# Side-chain changes in a nanobody against a Myroides transcriptional regulator

The target is a winged helix-turn-helix transcriptional regulator from Myroides.

Target sequence: MAKSDEKTTKCPAEELLKTLGGKWKVHIIHITEEEPKRFRDYMRLLEGANKQSVSVALKELEEDGFLIKSVIKERPLHIEYSLTERAKLVIPVLDNLYNALQVT

Starting nanobody (VHH) binder, numbered sequentially along the chain: QVQLVESGGGLVQAGGSLRLSCAASGSTSSIFIMGWYRQAPGKERELVAAIQLAIGSPYYADSVKGRFTISRDNAKNTVYLQMNSLKPEDTAVYYCAALLSPGGPLYWGQGTQVTVSS

Predicted complex (target, then binder):
């Protein structure tokens, strides 16, 4: 009976899973951590991904405020994706999950 | 609405220490993560340290691991950054940030200057 006062109103893990639980999203965030990336980088680094699922994940991450899509040049078209400051703060939570799943 | 007030910046010689504070006020009961960013002149703002307020789990950028410690006092809605073994490259404006939920608003403090002289 100890969960009624705080846990029901403060569940950041549930919100995180609802927001970032879609296919490829966590991987995309980690891939983008050190530097901006192009669509082709995600296709190269996400083994088994198809273009449609990566495109959907990138769009949703942008709409949800985790990625910034930047047009660097229009001719030839050069688009990069980078992390928002929100995404950078959330990375510690993702790293904790990743580390908890890694047996050393 | 959350307001963040940083304090504790200043001038210190290399090898010295400073302790930054960030006090949160307003609708603070739902703050998910608080963190410290820094921005040196001509450089992009970078995340230095962060802490999940409910569980106290800290994060550190590689450049400050072992030298900086983030901590919290949830009763005061305040986080601290203890900065030890300071180097000239730590010179920057340090900003406190708070995130209320993964998709929620991100709030910023005004910044506090840290200057490390050699």
């Amino acid at each position: 009976m100890a969960k009624s006062d705080e846990k029901t109103t403060k569940c950041p893990a549930e919100e995180l899973l609802k927001t970032l639980g879609g296919k490829w999203k966590v991987h995309i965030i980690h891939i983008t951590e050190e530097e901006p990336k192009r669509f082709r980088d995600y296709m190269r680094l996400l083994e088994g991904a198809n273009k449609q699922s990566v495109s959907v994940a990138l769009k949703e991450l942008e709409e949800d405020g985790f990625l910034i899509k930047s047009v660097i040049k229009e001719r030839p078209l050069h688009i990069e994706y980078s992390l928002t400051e929100r995404a950078k703060l959330v990375i510690p939570v993702l790293d904790n999950l990743y580390n908890a799943l890694q047996v050393t | 609405q959350v307001q963040l007030v940083e304090s504790g910046g200043g001038l210190v010689q290399a090898g010295g220490s400073l302790r930054l504070s960030c006090a949160a006020s307003g609708s603070t009961s739902s703050i998910f993560i608080m963190g410290w960013y820094r921005q040196a002149p001509g450089k992009e703002r970078e995340l230095v340290a962060a802490i999940q307020l409910a569980i106290g789990s800290p994060y550190y950028a590689d450049s400050v691991k072992g030298r900086f410690t983030i901590s919290r006092d949830n009763a005061k809605n305040t986080v601290y950054l203890q900065m030890n073994s300071l180097k000239p490259e730590d010179t920057a404006v340090y900003y406190c940030a708070a995130l209320l939920s993964p998709g929620g608003p991100l709030y910023w403090g005004q910044g506090t200057q840290v200057t490390v002289s050699s």

Every structure and binding outcome here comes from computation, and none from experiment.

## 1. Mutant L53I/S101R/G103L

L53I/S101R/G103L scores above the starting design and becomes the parent. In the binder's CDR3, Ser101 only grazes target Glu15, whereas Arg101 forms a salt bridge with it. Leu103 adds packing against target Glu15, Thr19, Asp64 and Phe66, and its backbone hydrogen-bonds to target Arg86. Binder position 53 makes no stable contact before or after. Charge pairing and extra packing probably explain the gain, although no change is tested alone.

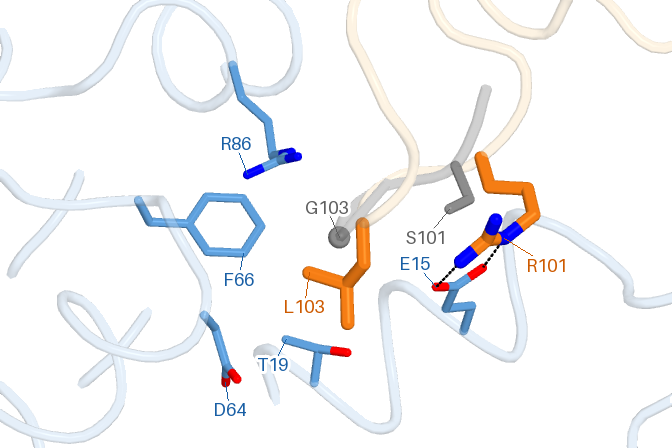
G103L and S101R, with old side chains gray, new ones orange, and target Glu15, Thr19, Asp64, Phe66 and Arg86 blue. Here and below, any dashes link polar atoms that lie close in one sampled model; a bond that most other predictions lack is treated as absent in the text.

## 2. Mutant S57L/L103G/G104L

S57L/L103G/G104L scores about level with the parent, which is retained. Binder Leu57 trades a hydrogen bond to target Asn96 for packing. Gly103 gives up the leucine's contacts but forms a backbone hydrogen bond to target Glu15, while Leu104 preserves its position's backbone bond to target Arg86. New packing of binder Ile33 against target Val90 and Val93 may help offset the losses.

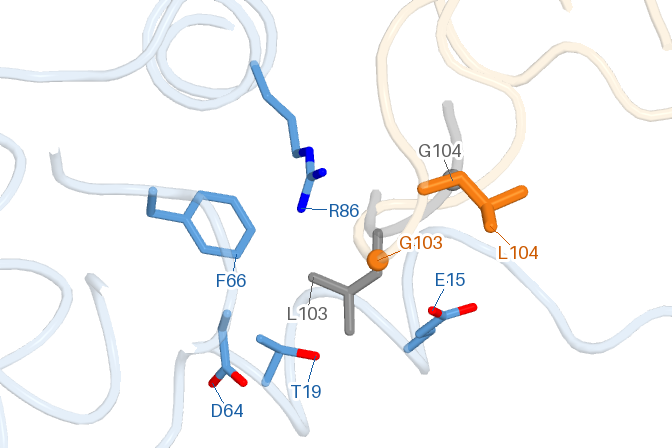
L103G and G104L beside target Glu15, Thr19, Asp64, Phe66 and Arg86.

## 3. Mutant F32L/I33Y/P105N

With F32L/I33Y/P105N, the design scores far below the parent. In the parent's CDR1, Phe32 rests on target Pro12 and Val93, and Ile33 on target Leu89; binder Pro105 only brushes target Arg86. The mutant cannot be placed reliably on the target. A poorer fit to this hydrophobic surface is plausible, but so is an effect of removing the proline.

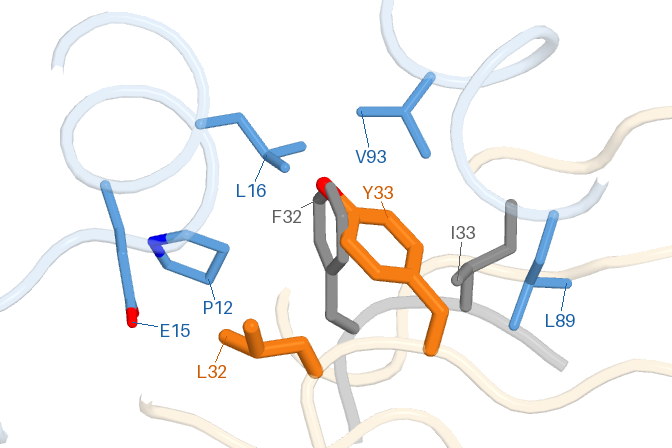
I33Y and F32L near target Pro12, Glu15, Leu16, Leu89 and Val93.

## 4. Mutant F32P/L103I/L106I

F32P/L103I/L106I also scores far below the parent, and its binding geometry is uncertain. Proline removes the binder's aromatic ring from target Pro12 and Val93 and restricts the CDR1 backbone. The isoleucines branch closer to the backbone than the leucines they replace, which could disturb packing around target Glu15 and Glu85. These effects cannot be separated.

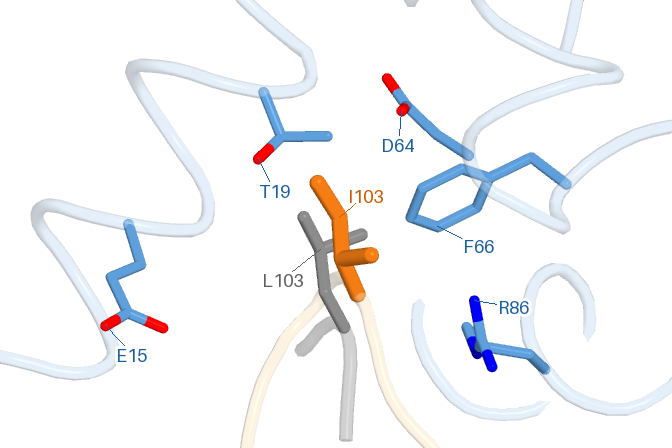
L103I with target Glu15, Thr19, Asp64, Phe66 and Arg86.

## 5. Mutant F32N

The single change F32N scores below the parent. No dependable complex emerges to show where binder Asn32 would sit. Target Pro12 and Val93 have nonpolar side chains, so a small polar amide is probably a poor substitute for the ring that covers them.

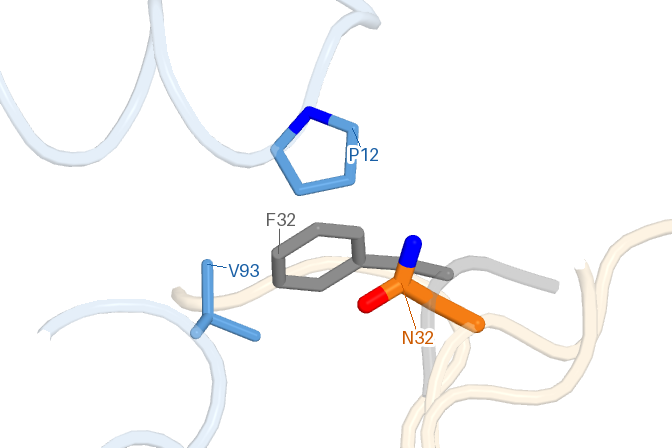
F32N next to target Pro12 and Val93.

## 6. Mutant F32W

F32W scores above the parent and is carried forward. Binder Trp32 keeps the contacts with target Pro12 and Val93 and also reaches target Leu16. Elsewhere, binder Leu99 gains packing against target Arg86, and binder Leu47 loses it against target Lys88. The improvement belongs to this one change, most likely because the larger ring covers more of the hydrophobic patch.

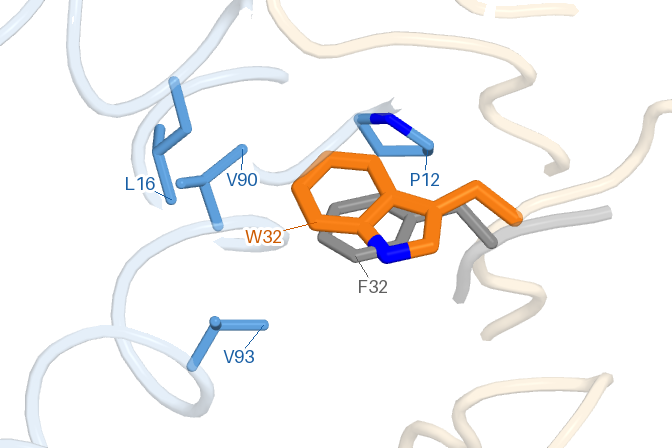
F32W among target Pro12, Leu16, Val90 and Val93.

## 7. Mutant M34V/P58T/G104L

Adding M34V/P58T/G104L gives a design that scores above the parent and replaces it. Binder positions 34 and 58 have no persistent target contact in either design, and Leu104 keeps the glycine's backbone hydrogen bond to target Arg86. Binder Leu106 gains packing against that arginine, while binder Leu103 loses target Phe66. These contacts do not clearly explain the gain, which may arise indirectly through loop shape.

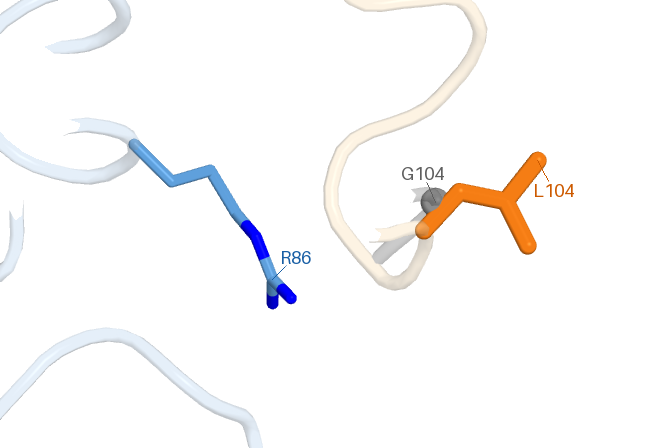
G104L beside target Arg86.

## 8. Mutant G35L/L99Q/P102L

G35L/L99Q/P102L scores far below the new parent. The parent's Pro102 lies against target Pro12, Glu15 and Leu16 and makes a backbone hydrogen bond to target Arg86, which binder Leu99 also contacts. Binder Gly35 scarcely reaches target Leu89. The mutant has no reliable placement, so crowding at 35, polarity at 99 and lost rigidity at 102 all remain possible causes.

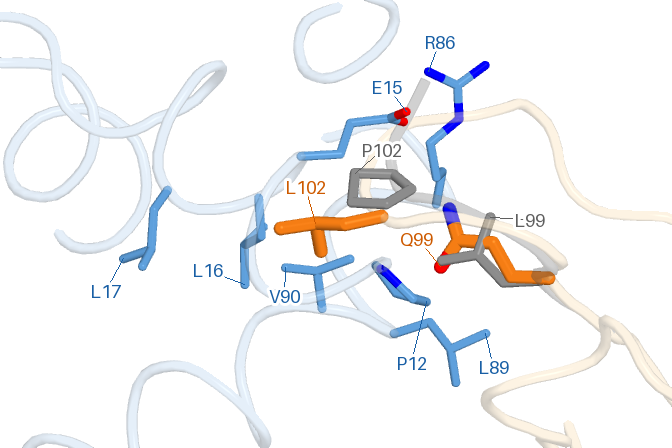
P102L and L99Q laid onto the parent's pose, with target residues including Pro12, Glu15, Leu16 and Arg86.

## 9. Mutant R101E/P102V/L106W

The combination R101E/P102V/L106W scores far below the parent and yields no trustworthy complex. Binder Glu101 replaces the salt-bridge partner of target Glu15 with a like charge, which is expected to repel it. Valine also removes the proline ring at 102, and tryptophan adds bulk where binder Leu106 meets target Glu85 and Arg86, so charge may be only part of the cause.

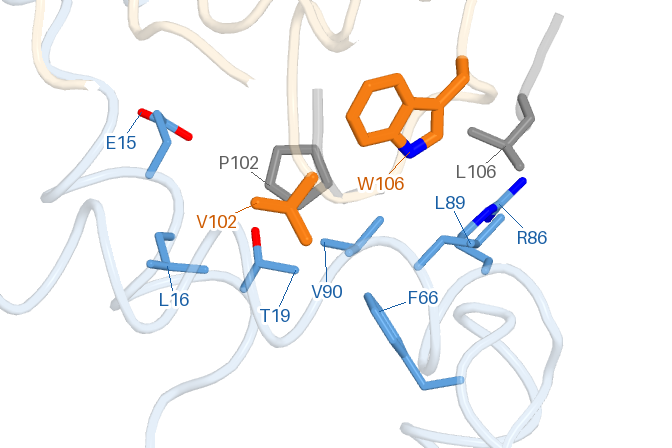
P102V and L106W with target residues including Glu15, Leu16, Arg86 and Leu89.

## 10. Mutant R101K/L103Q/P105E

R101K/L103Q/P105E likewise scores far below the parent, with its contacts unresolved. Binder Lys101 stays positive but lacks the guanidinium group that pairs with target Glu15. Gln103 puts a polar group where leucine lies against target Glu15 and Asp64, and Glu105 replaces a loop proline. The result does not show whether lysine alone would be tolerated.

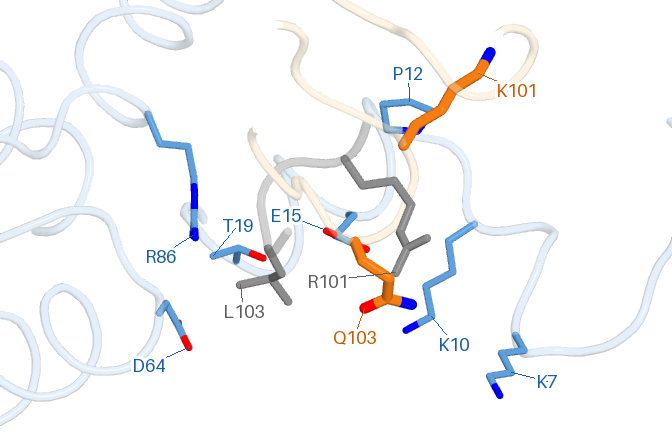
L103Q and R101K laid onto the parent's pose, with target residues including Glu15, Thr19, Asp64 and Arg86.

## 11. Mutant L104N/P105W/L106Y

A design carrying L104N/P105W/L106Y scores far below the parent. In the parent, this CDR3 stretch hydrogen-bonds to target Arg86 through the Leu104 backbone and meets target Glu85 and Arg86 through Leu106. The mutant's orientation is uncertain; bulky aromatic rings and the missing proline may distort the loop.

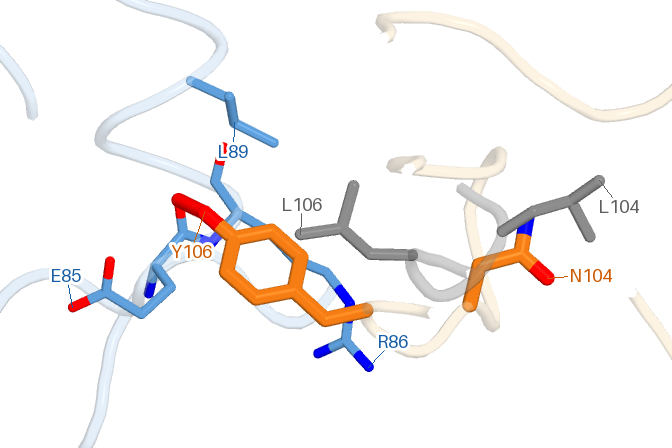
L106Y and L104N near target Glu85, Arg86 and Leu89.

## 12. Mutant P105Q

On its own, P105Q scores far below the parent and gives no reliable complex. Binder Pro105 makes only glancing contact with target Arg86, so direct contacts do not account for the drop. The proline probably holds CDR3 in a shape that positions its neighbors. Its loss may also contribute in mutants 3, 10 and 11.

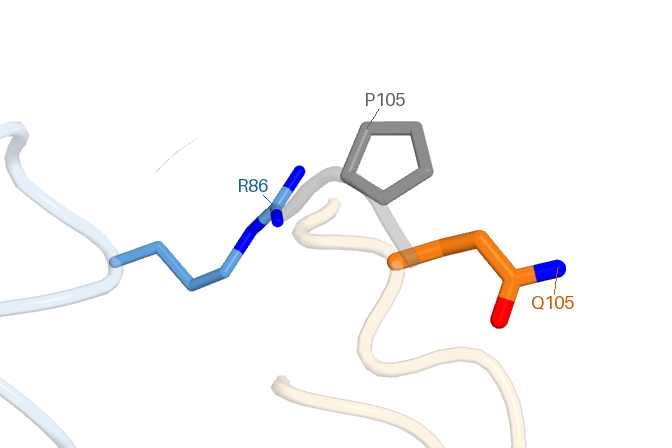
P105Q laid onto the parent's pose beside target Arg86.

## 13. Mutant I33V/L100V/L106T

I33V/L100V/L106T scores far below the parent. In the parent, Ile33 contacts target Leu89, Leu100 skims target Pro12, and Leu106 contacts target Glu85 and Arg86. Each replacement is smaller, which suggests looser packing, but the modelled complex is too uncertain to confirm this.

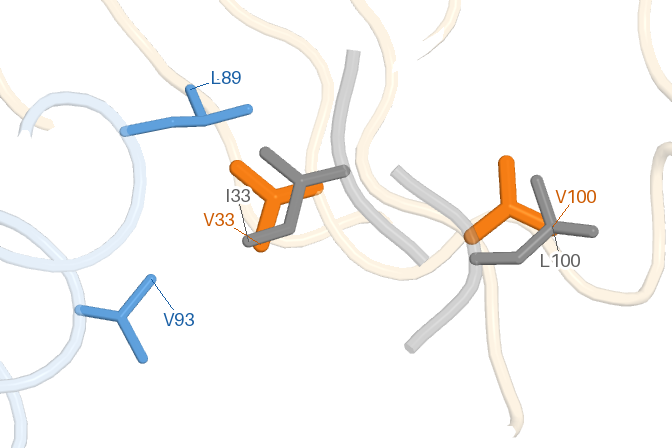
I33V and L100V with target Leu89 and Val93.

## 14. Mutant L100F/P102L/L104V

After L100F/P102L/L104V, the design scores far below the parent. Binder Leu102 loses target Pro12 but spreads across target Glu15, Leu16, Thr19, Phe66 and Val90, with backbone hydrogen bonds to Glu15 and Arg86. Binder Phe100 makes no stable contact, and Val104 keeps the backbone bond to target Arg86.

Meanwhile, target Glu15 loses its salt bridge and packing with binder Arg101 and its hydrogen bond to the binder's Leu103 backbone. Broader packing at one position apparently fails to repay the polar interactions lost beside it.

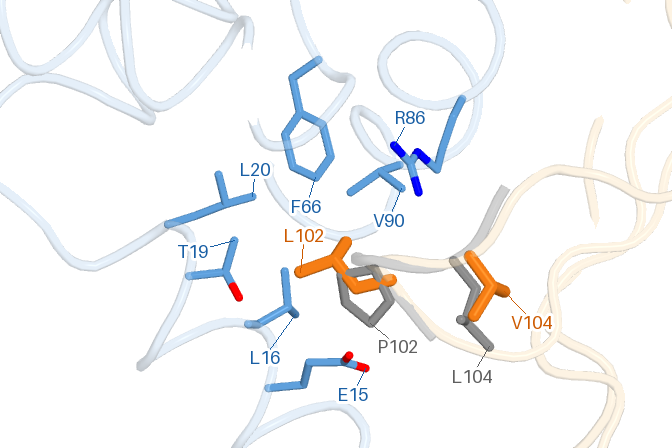
P102L and L104V with target residues including Glu15, Leu16, Thr19, Phe66, Arg86 and Val90.

## 15. Mutant Q52L/T58P/L103G

Q52L/T58P/L103G scores far below the parent, without a dependable binding mode. It replaces binder Gln52, which touches target Val93, restores proline at the noncontacting position 58, and removes the leucine lying against target Glu15 and Asp64. Because mutant 2 accommodates L103G, the drop probably depends on the other changes or on the different parent.

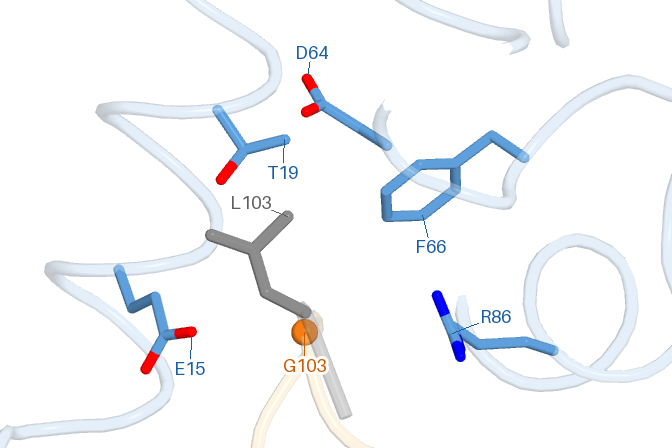
L103G beside target Glu15, Thr19, Asp64, Phe66 and Arg86.

## 16. Mutant W32I/L103S/L104G

The W32I/L103S/L104G mutant scores far below the parent. Binder Ile32 keeps none of the tryptophan's contacts with target Pro12, Leu16 and Val93, although binder Ile33 picks up Val93. Ser103 hydrogen-bonds to target Glu15 and, through its backbone, to target Arg86, but loses the leucine's packing. Binder Gly104 retains its backbone bond to that arginine, while Pro102 loses its own. Reduced hydrophobic coverage is a likely contributor.

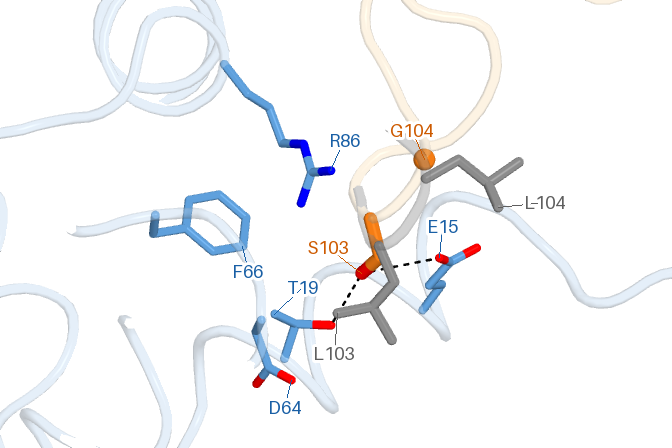
L103S and L104G near target Glu15, Thr19, Asp64, Phe66 and Arg86.

## 17. Mutant I33Y/A50F/P105D

I33Y/A50F/P105D scores far below the parent and cannot be positioned with confidence. Binder Ile33 rests on target Leu89 and binder Ala50 lightly touches it, so aromatic replacements could crowd this spot. Given mutant 12, losing binder Pro105 might be sufficient by itself.

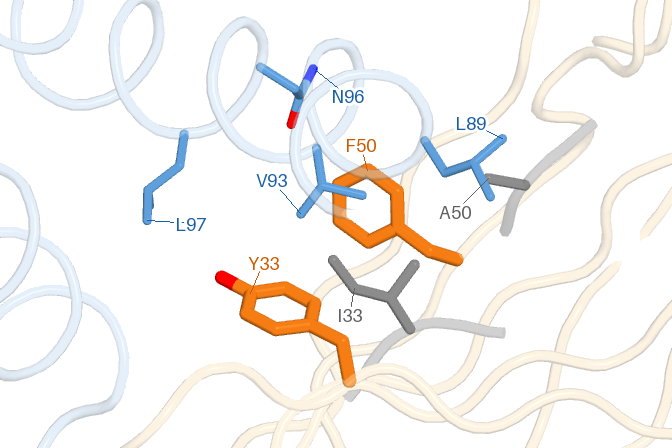
I33Y and A50F with target Leu89, Val93, Asn96 and Leu97.

## 18. Mutant L106Q

L106Q alone scores far below the parent, and no reliable arrangement is predicted. Binder Leu106 sits against target Glu85 and Arg86. Although both are charged, the leucine probably covers their nonpolar stems, a role for which glutamine is less suited.

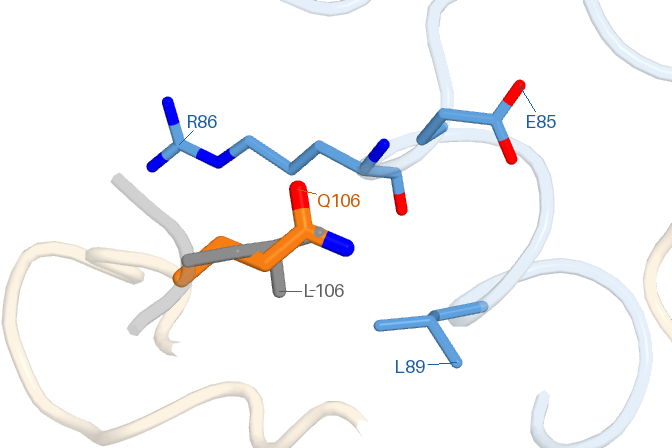
L106Q next to target Glu85, Arg86 and Leu89.

## Final design

Mutant 7 is the best design overall. It carries F32W/M34V/L53I/P58T/S101R/G103L/G104L and scores far above the start, with moderate confidence in its predicted interface.

Final sequence: QVQLVESGGGLVQAGGSLRLSCAASGSTSSIWIVGWYRQAPGKERELVAAIQIAIGSTYYADSVKGRFTISRDNAKNTVYLQMNSLKPEDTAVYYCAALLRPLLPLYWGQGTQVTVSS

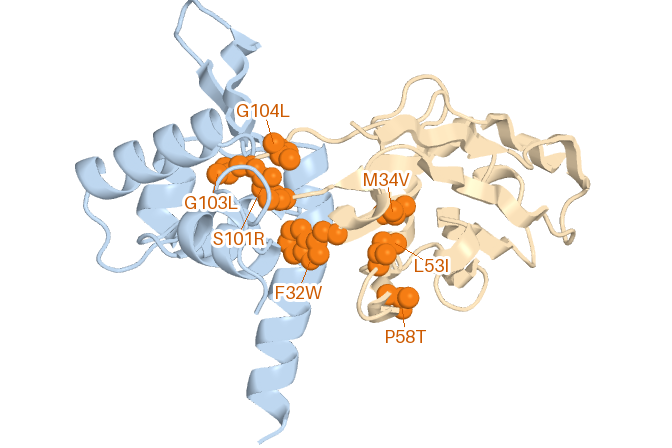
The final complex, with the target pale blue, the binder pale orange, and side chains that differ from the start as orange spheres.

## What the target wants from a binder

The predictions favor a large aromatic residue at binder position 32, preferably tryptophan, over target Pro12, Leu16 and Val93. They also favor binder Pro105, probably for loop shape, and Leu106 against target Glu85 and Arg86. Single changes support each of these preferences.

Combined changes suggest, less firmly, keeping binder Arg101 paired with target Glu15, Pro102 against target Pro12 and Leu16, and Ile33 on target Leu89. Binder Leu103 adds packing but is dispensable in one context. Backbone hydrogen bonds from binder positions 102 and 104 hold target Arg86.

The modelled interface also includes binder Tyr37 and Trp108 at target Glu85, and binder Leu47, Gln52, Ser57, Tyr59 and Leu99 at target Leu89, Val93, Asn96, Pro92 and Arg86, respectively. None of these is tested alone.

The predictions disfavor a small polar residue at binder position 32, loss of the proline at 105, and a polar replacement at 106. They also weigh against combinations that add bulk around target Leu89 or sacrifice the salt bridge to target Glu15 for extra packing.